# Mutating a minibinder against a MarR family regulator

The target was a DNA-binding MarR family transcriptional regulator from Actinomycetes.

Target sequence: MIEATLAYRLLKASKAARPAIWPVLADVGLHPGQDLLLARLWESDGITQSELIARIGVEPPTVTKALQRLERAGYLRREPGPGRTRTVHLTEAGRALQAPVEQAWLEADALITARLSEADAARLAELLGRVTG

Starting minibinder sequence: EKEQRKHMKKILKRYIKLYAKFENKEEAQKYSGVLFRVLYSLVKKGRVKEADEVLEESEKASPEERKKLYEKLKELEKELKKE

This is the structural model for those sequences.
Amino acid sequence: MIEATLAYRLLKASKAARPAIWPVLADVGLHPGQDLLLARLWESDGITQSELIARIGVEPPTVTKALQRLERAGYLRREPGPGRTRTVHLTEAGRALQAPVEQAWLEADALITARLSEADAARLAELLGRVTG
Amino acid sequence: EKEQRKHMKKILKRYIKLYAKFENKEEAQKYSGVLFRVLYSLVKKGRVKEADEVLEESEKASPEERKKLYEKLKELEKELKKE
């Protein structure tokens, strides 16, 4: 019964993607999820820490710990911003990670879609968007 | 698999250092993106020595030489996708 559910199928598909992503993250000293934090900065560098927390939608201490780790790794720095807030800025090393991380996600995507036509993959992406949306 | 992953890790560190040498951020992103995709493809295909040579060539290149290399890398990327 559990194995016939969409929830279980999504779990298995997600696990199939891990071999493409997680080794790359480990090689650059990132925990899972920190690549997605960086992705927000690749979109909008220099935003406030509060805005970053709001966009990610997880608990503030989790984001703060991730920022501390990323700063220690040399991928970003935090600077005083407007009021009492801090702004978050990519270093050149943090900017450099975009291509490797994006490639890892493309490889993961290829693992998920290996037996799908382009049309079926596009349809799957649309349907998943309705589910998570 | 394990050996490819070790080699990719070494290439990744060198690639990050190379990125820092660019003065123009848009140029850095454009060049480095193509370079990384080429390096990734070569390593995945087991062409590790060629990946090292390509990366070394980029590391040694002057800004003028990098303009020519960029075009070569784009061609190489196209050929690797056909394989």

Every structure and outcome here reflects a computed prediction of the interface, not a laboratory measurement.

## Round 1: Tyr70Glu

Tyr70, in the binder's fourth helix, had no stable contact with the target. Its mutation to glutamate left predicted binding about the same. Glu70 also stayed off the interface, which probably explains the indifference, and the starting design remained the running best.

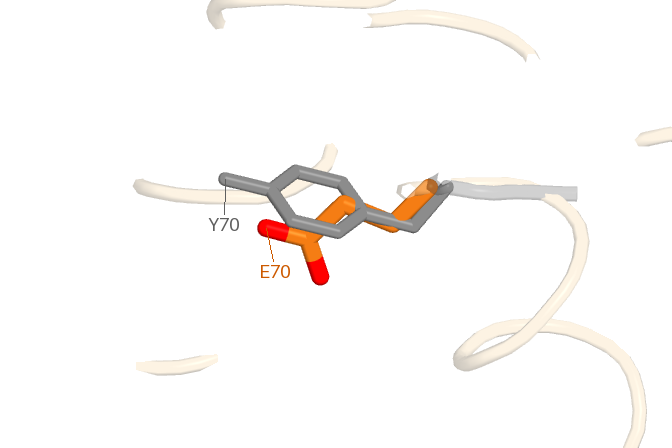
Tyr70Glu, with the old side chain gray and the new one orange; target residues, blue in close-ups, are too distant to appear here. These views use one predicted model apiece and draw its polar contacts as dashes; the text follows the consensus of the predictions, so the two can differ.

## Round 2: Leu12Val, Phe36Ile and Tyr40His

Leu12, in binder helix 1, rested against target Val28 and Pro100. In helix 2, Phe36 covered target Ala99, Pro100 and Gln103, while Tyr40 touched Gln103 and hydrogen-bonded to Glu107. The triple mutation brought a large predicted loss, and the variant could not be placed reliably. Shrinking three interface side chains at once may have removed too much packing.

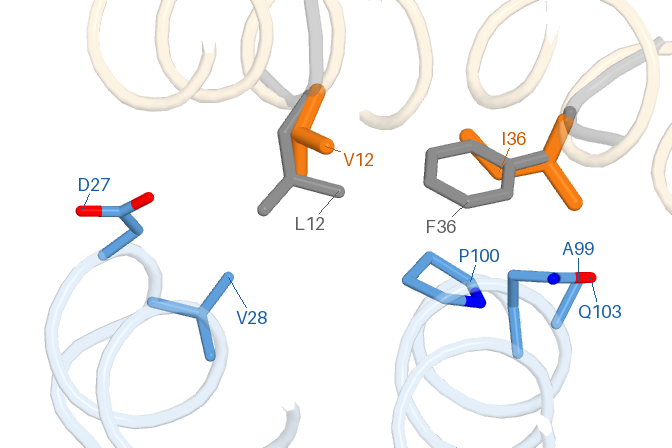
Phe36Ile and Leu12Val overlaid on the earlier design's pose, near target Val28, Ala99, Pro100 and Gln103.

## Round 3: Lys9Leu, Tyr15Phe and Tyr19Phe

Along binder helix 1, Lys9 met target Asp27, Tyr15 met Ala96 and Pro100, and Tyr19 met Arg95 and Ala96. The variant ranked far worse, with an uncertain binding position. It lacked two hydroxyl groups and a positive charge beside an aspartate, any of which might have mattered.

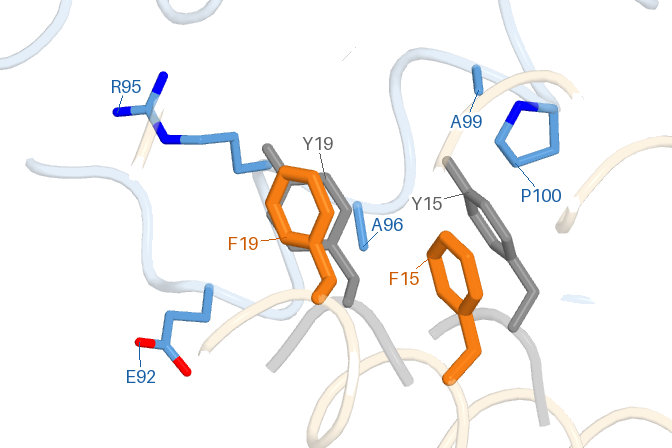
Tyr19Phe and Tyr15Phe beside target Glu92, Arg95, Ala96, Ala99 and Pro100.

## Round 4: Phe36Val

The binder's Phe36, lying across target Ala99, Pro100 and Gln103, became valine. This mutation was predicted to boost binding and was carried forward in the running best.

Val36 retained the contacts with Ala99 and Pro100 but not Gln103. One helical turn away, binder Tyr40 gained contact with target Val24 and lost its hydrogen bond to Glu107. A compact nonpolar group probably suited the small alanine and proline side chains and let helix 2 settle more favorably.

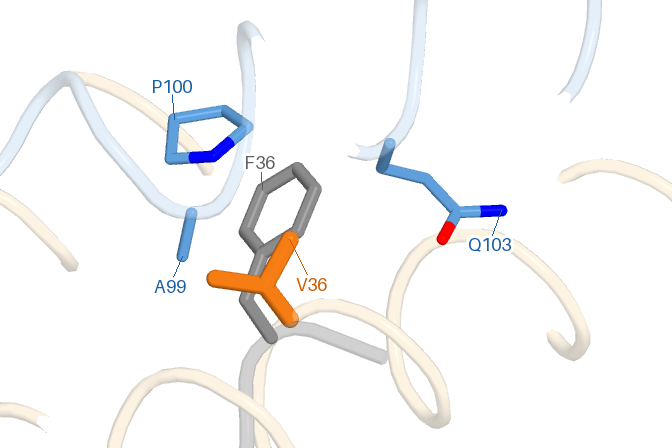
Phe36Val opposite target Ala99, Pro100 and Gln103.

## Round 5: Tyr15Leu, Val36Trp and Tyr40Met

In the running best, Tyr15 lay against target Ala96 and Pro100 and hydrogen-bonded to the Ala96 backbone. Binder Val36 touched target Ala99 and Pro100, and Tyr40 touched Val24 and Gln103. Together the mutations were predicted to destabilize the complex severely.

Leu15 only grazed target Pro100, while Trp36 met Pro100 and Gln103, and Met40 met Gln103 and Glu107. Binder Gln29 gained contact with target Gln98. Losing the Tyr15 interactions and restoring bulk at position 36 were both plausible causes.

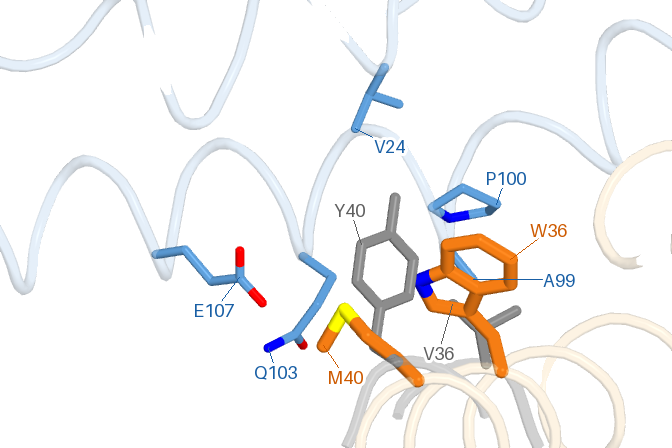
Val36Trp and Tyr40Met with target Val24, Ala99, Pro100, Gln103 and Glu107.

## Round 6: Leu12Val

Binder Leu12, now resting on target Pro100, was shortened to valine. The result was a predicted loss. Val12 gave up that contact and merely brushed target Val28, suggesting that nonpolar character alone was insufficient: the side chain also needed reach.

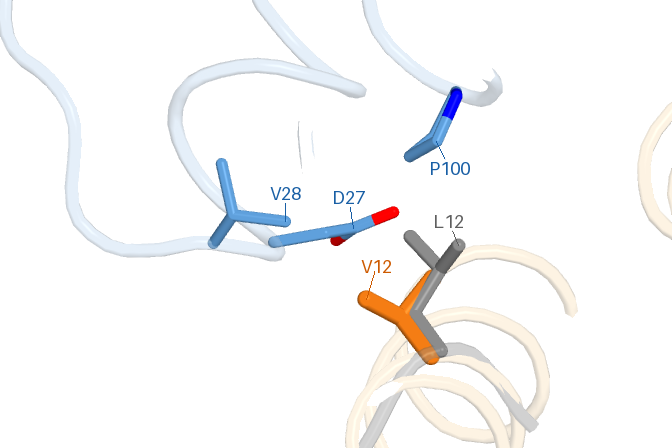
Leu12Val near target Asp27, Val28 and Pro100.

## Round 7: Gln29Asn, Val36Ser and Tyr40Phe

On binder helix 2, Gln29 hydrogen-bonded to the backbone of target Arg95, Val36 met Ala99 and Pro100, and Tyr40 met Val24 and Gln103. The combination ranked worse than the running best.

Asn29 made no lasting contact and Ser36 only skimmed target Ala99 and Pro100, although Phe40 kept the tyrosine's neighbors and added Glu107. The thinner contacts at positions 29 and 36 may have been responsible, but their effects could not be separated.

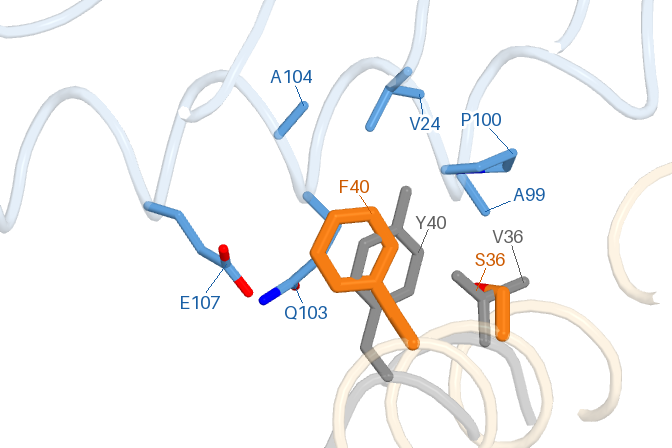
Tyr40Phe and Val36Ser with target Val24, Ala99, Pro100, Gln103 and Glu107.

## Round 8: Leu12Met, Asn24Asp and Val48Tyr

Binder Leu12 touched target Pro100, whereas Asn24 in a binder loop and Val48 in helix 3 had no persistent target contact. The three mutations produced a predicted gain, and all entered the running best.

Met12 spanned target Val28 and Pro100, while Asp24 and Tyr48 stayed off the interface. Binder Met8 and Gln29 gained contacts with target Asp27 and Gln98, respectively, and Tyr40 formed a hydrogen bond to Asp27. Methionine's long, flexible chain offered the likeliest explanation, though it was not tested alone.

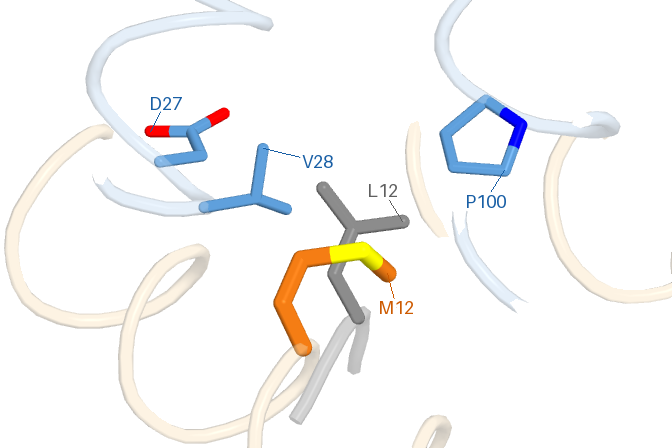
Leu12Met near target Asp27, Val28 and Pro100.

## Round 9: Lys78Glu

This mutation reversed the charge of Lys78, a residue of binder helix 4 without a regular target partner. The ranking was essentially unchanged, and the mutation was not kept. Glu78 found no partner either, so its charge was probably too remote to matter.

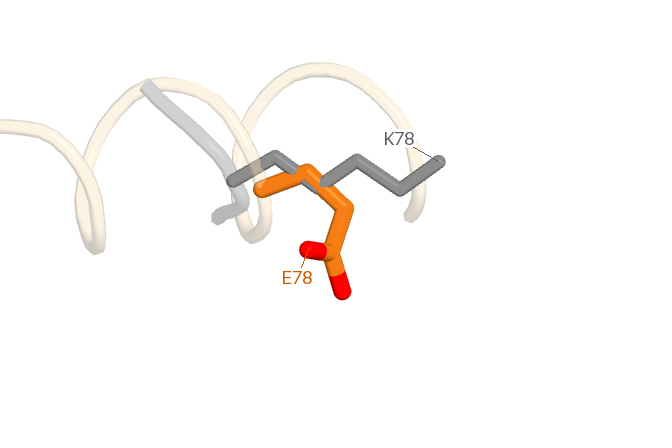
Lys78Glu, with no target residue near enough to be drawn.

## Round 10: Lys9Arg, Val36Asn and Tyr40Ile

Binder Lys9 touched target Asp27, Val36 sat on Pro100, and Tyr40 leaned on Val24 while hydrogen-bonding to Asp27. The mutations were predicted to diminish binding greatly.

Arg9 formed a salt bridge with target Asp27, and Asn36 met Ala99 and Pro100. However, Ile40 had no stable contact, and binder Gln29 let go of target Arg95 and Gln98. The salt bridge apparently could not offset the lost contacts and a polar amide facing a nonpolar patch.

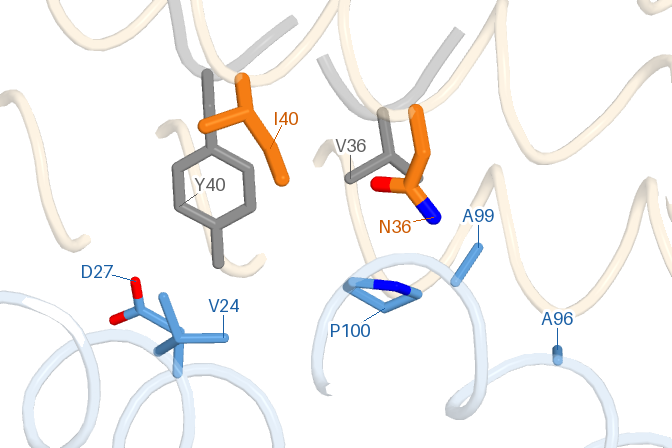
Val36Asn and Tyr40Ile with target Val24, Asp27, Ala96, Ala99 and Pro100.

## Round 11: Ala20Tyr, Lys25Asp and Val36Phe

Binder Ala20 just reached target Glu92, Lys25 lay near the similarly charged Arg95, and Val36 rested on Pro100. A large predicted loss followed, with no dependable binding arrangement. Aspartate should have relieved the charge repulsion, but Val36Phe undid the gain of round 4, and Tyr20 may have added crowding.

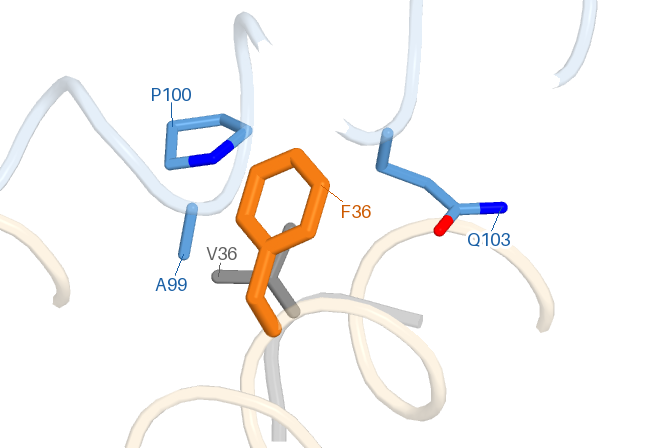
Val36Phe overlaid on the earlier design's pose, with target Ala99, Pro100 and Gln103.

## Round 12: Gly33Pro

Gly33, in binder helix 2, lightly touched target Ala99. With proline there, the design ranked about the same, and the running best stood. Pro33 made similarly slight contact, while binder Gln29 lost its interactions with target Arg95 and Gln98, suggesting these were dispensable. Proline often disrupts helices, and the contacts did not explain its tolerance here.

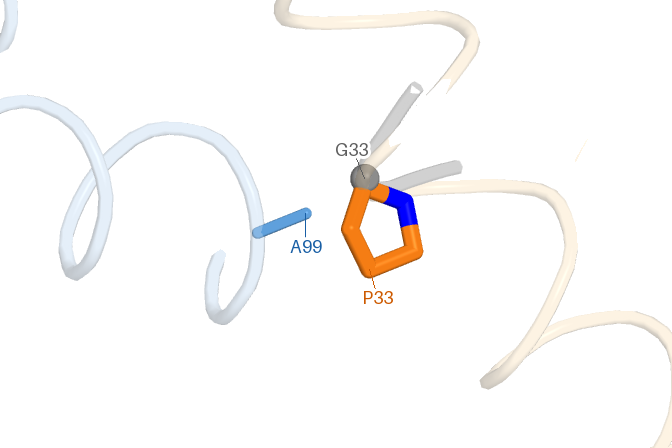
Gly33Pro beside target Ala99.

## Round 13: Met8Phe, Lys9Leu and Tyr19Phe

Binder Met8 and Lys9 both touched target Asp27, and Tyr19 lay against Arg95 and Ala96. This variant ranked far worse, and its placement was uncertain. It shared Lys9Leu and Tyr19Phe with round 3, suggesting that the lysine's charge, the tyrosine's hydroxyl or both were valuable.

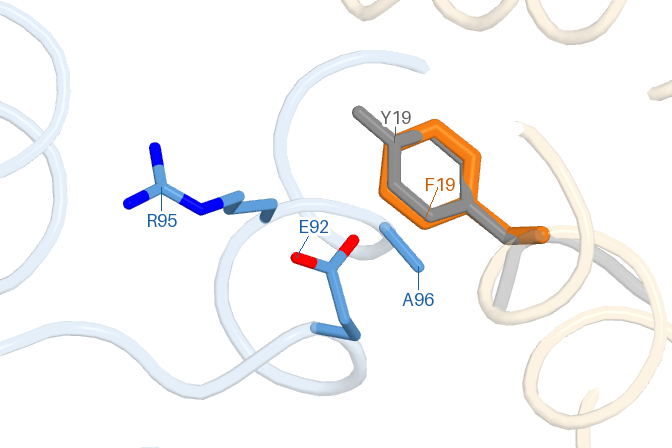
Tyr19Phe overlaid on the earlier design's pose, with target Glu92, Arg95 and Ala96.

## Round 14: Ile16Tyr, Lys25Gln and Tyr40His

Ile16, in binder helix 1, nestled among target Ala93, Ala96 and Leu97. Binder Lys25 lay near target Arg95, and Tyr40 engaged Val24 and Asp27. The set was predicted to destabilize the complex greatly, leaving no trustworthy view of the new contacts. Tyrosine may have been too large for the isoleucine's niche, although Tyr40His also appeared in the large loss of round 2.

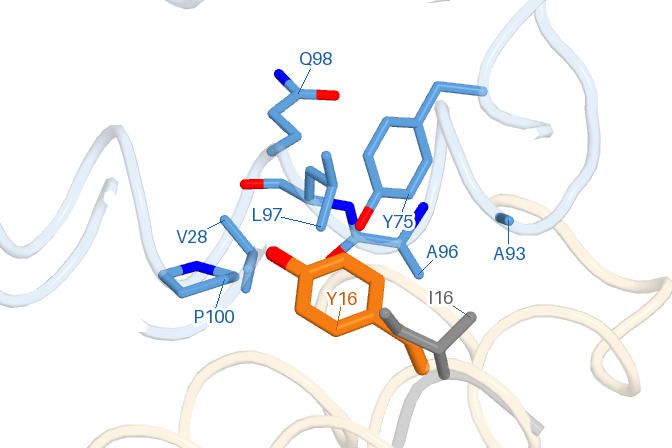
Ile16Tyr overlaid on the earlier design's pose, with target Val28, Tyr75, Ala93, Ala96 and Leu97.

## Round 15: Met12Phe, Tyr19Phe and Tyr40Val

Binder Met12 bridged target Val28 and Pro100, Tyr19 met Arg95 and Ala96, and Tyr40 met Val24 and Asp27. The predicted loss was large, and no reliable binding position emerged. A rigid ring at position 12 or a short side chain at 40 could have contributed. So could Tyr19Phe, which had also accompanied the losses of rounds 3 and 13.

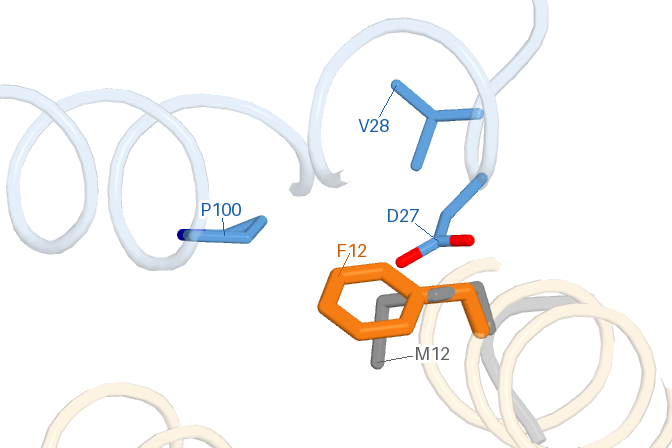
Met12Phe overlaid on the earlier design's pose, with target Asp27, Val28 and Pro100.

## Round 16: Met8Arg, Lys49Glu and Glu83Gln

Binder Met8 touched target Asp27, while Lys49 in helix 3 and the terminal Glu83 had no consistent target contact. Predicted binding hardly changed, and the mutations were not retained.

Arg8 added a salt bridge to target Asp27, and binder Lys25 no longer sat close to target Arg95. However, a salt bridge between binder Lys44 and target Glu107 disappeared. These electrostatic changes may have roughly cancelled.

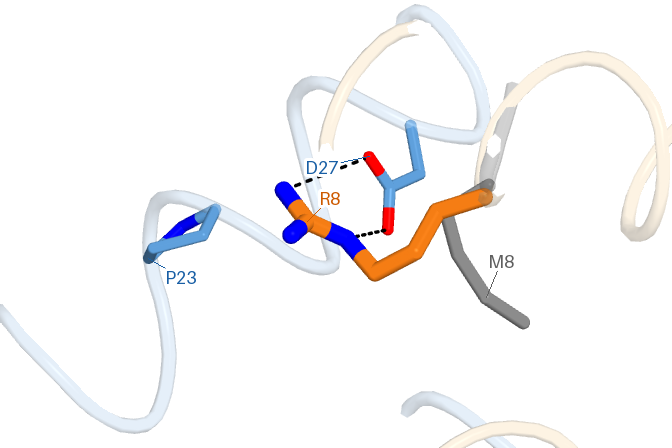
Met8Arg beside target Pro23 and Asp27.

## Round 17: Tyr40Met

Binder Tyr40, which touched target Val24 and hydrogen-bonded to Asp27, became methionine. The variant ranked about level with the running best and did not replace it.

Met40 lay against target Pro100 and Gln103 instead, and binder Gln29 again lost its contacts. A flexible side chain apparently compensated with different packing. This also suggested that Tyr40Met was not the main cause of the loss in round 5.

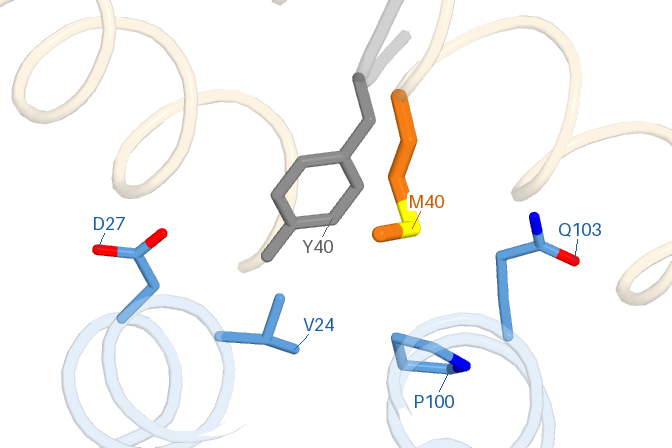
Tyr40Met with target Val24, Asp27, Pro100 and Gln103.

## Round 18: Tyr40Trp

The same tyrosine, with its contacts to target Val24 and Asp27, was enlarged to tryptophan. This was predicted to diminish binding.

Trp40 met target Pro100, Gln103 and Glu107, while binder Met8, Gln29 and Arg37 lost their packing against target Asp27, Gln98 and Gln103, respectively. The bulky, rigid ring probably made room for itself at the expense of contacts elsewhere.

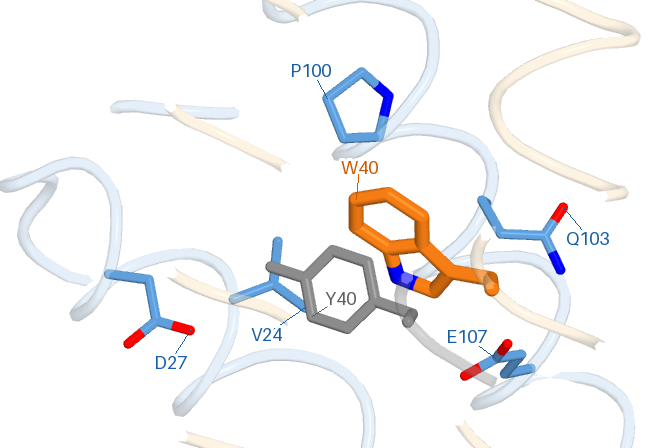
Tyr40Trp with target Val24, Asp27, Pro100, Gln103 and Glu107.

## The final design: Leu12Met, Asn24Asp, Phe36Val and Val48Tyr

The best design overall came from round 8 and included the mutation from round 4. It ranked far better than the starting design, and its interface was predicted with confidence.

Final sequence: EKEQRKHMKKIMKRYIKLYAKFEDKEEAQKYSGVLVRVLYSLVKKGRYKEADEVLEESEKASPEERKKLYEKLKELEKELKKE

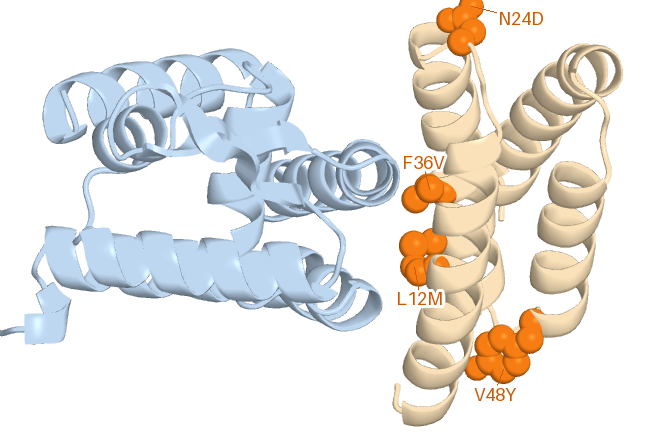
The whole final complex, with the target pale blue, the binder pale orange and the side chains that differ from the start as orange spheres.

## What the target wants from a binder

The predictions favored two binder helices covering the nonpolar surface formed by target Val24, Val28, Ala93, Ala96, Leu97 and Pro100. Side-chain size appeared to matter. Binder position 12 needed reach: leucine outranked valine, and methionine in the best design spanned target Val28 and Pro100. At position 36, compact valine outranked phenylalanine. Position 40 accepted either tyrosine, with its hydrogen bond to target Asp27, or flexible methionine, but tryptophan ranked worse.

Binder Tyr15, Ile16 and Tyr19 surrounded target Ala96, and Lys9 placed a positive charge beside target Asp27. The predictions favored keeping these residues, although each was mutated only in combination. On similarly indirect evidence, they argued against aromatic rings at positions 12 and 16, polar residues at 36, and histidine or short branched side chains at 40.

The polar contacts of binder Gln29 and Lys44 seemed more negotiable, and single charge changes away from the interface, at positions 70 and 78, offered no predicted gain.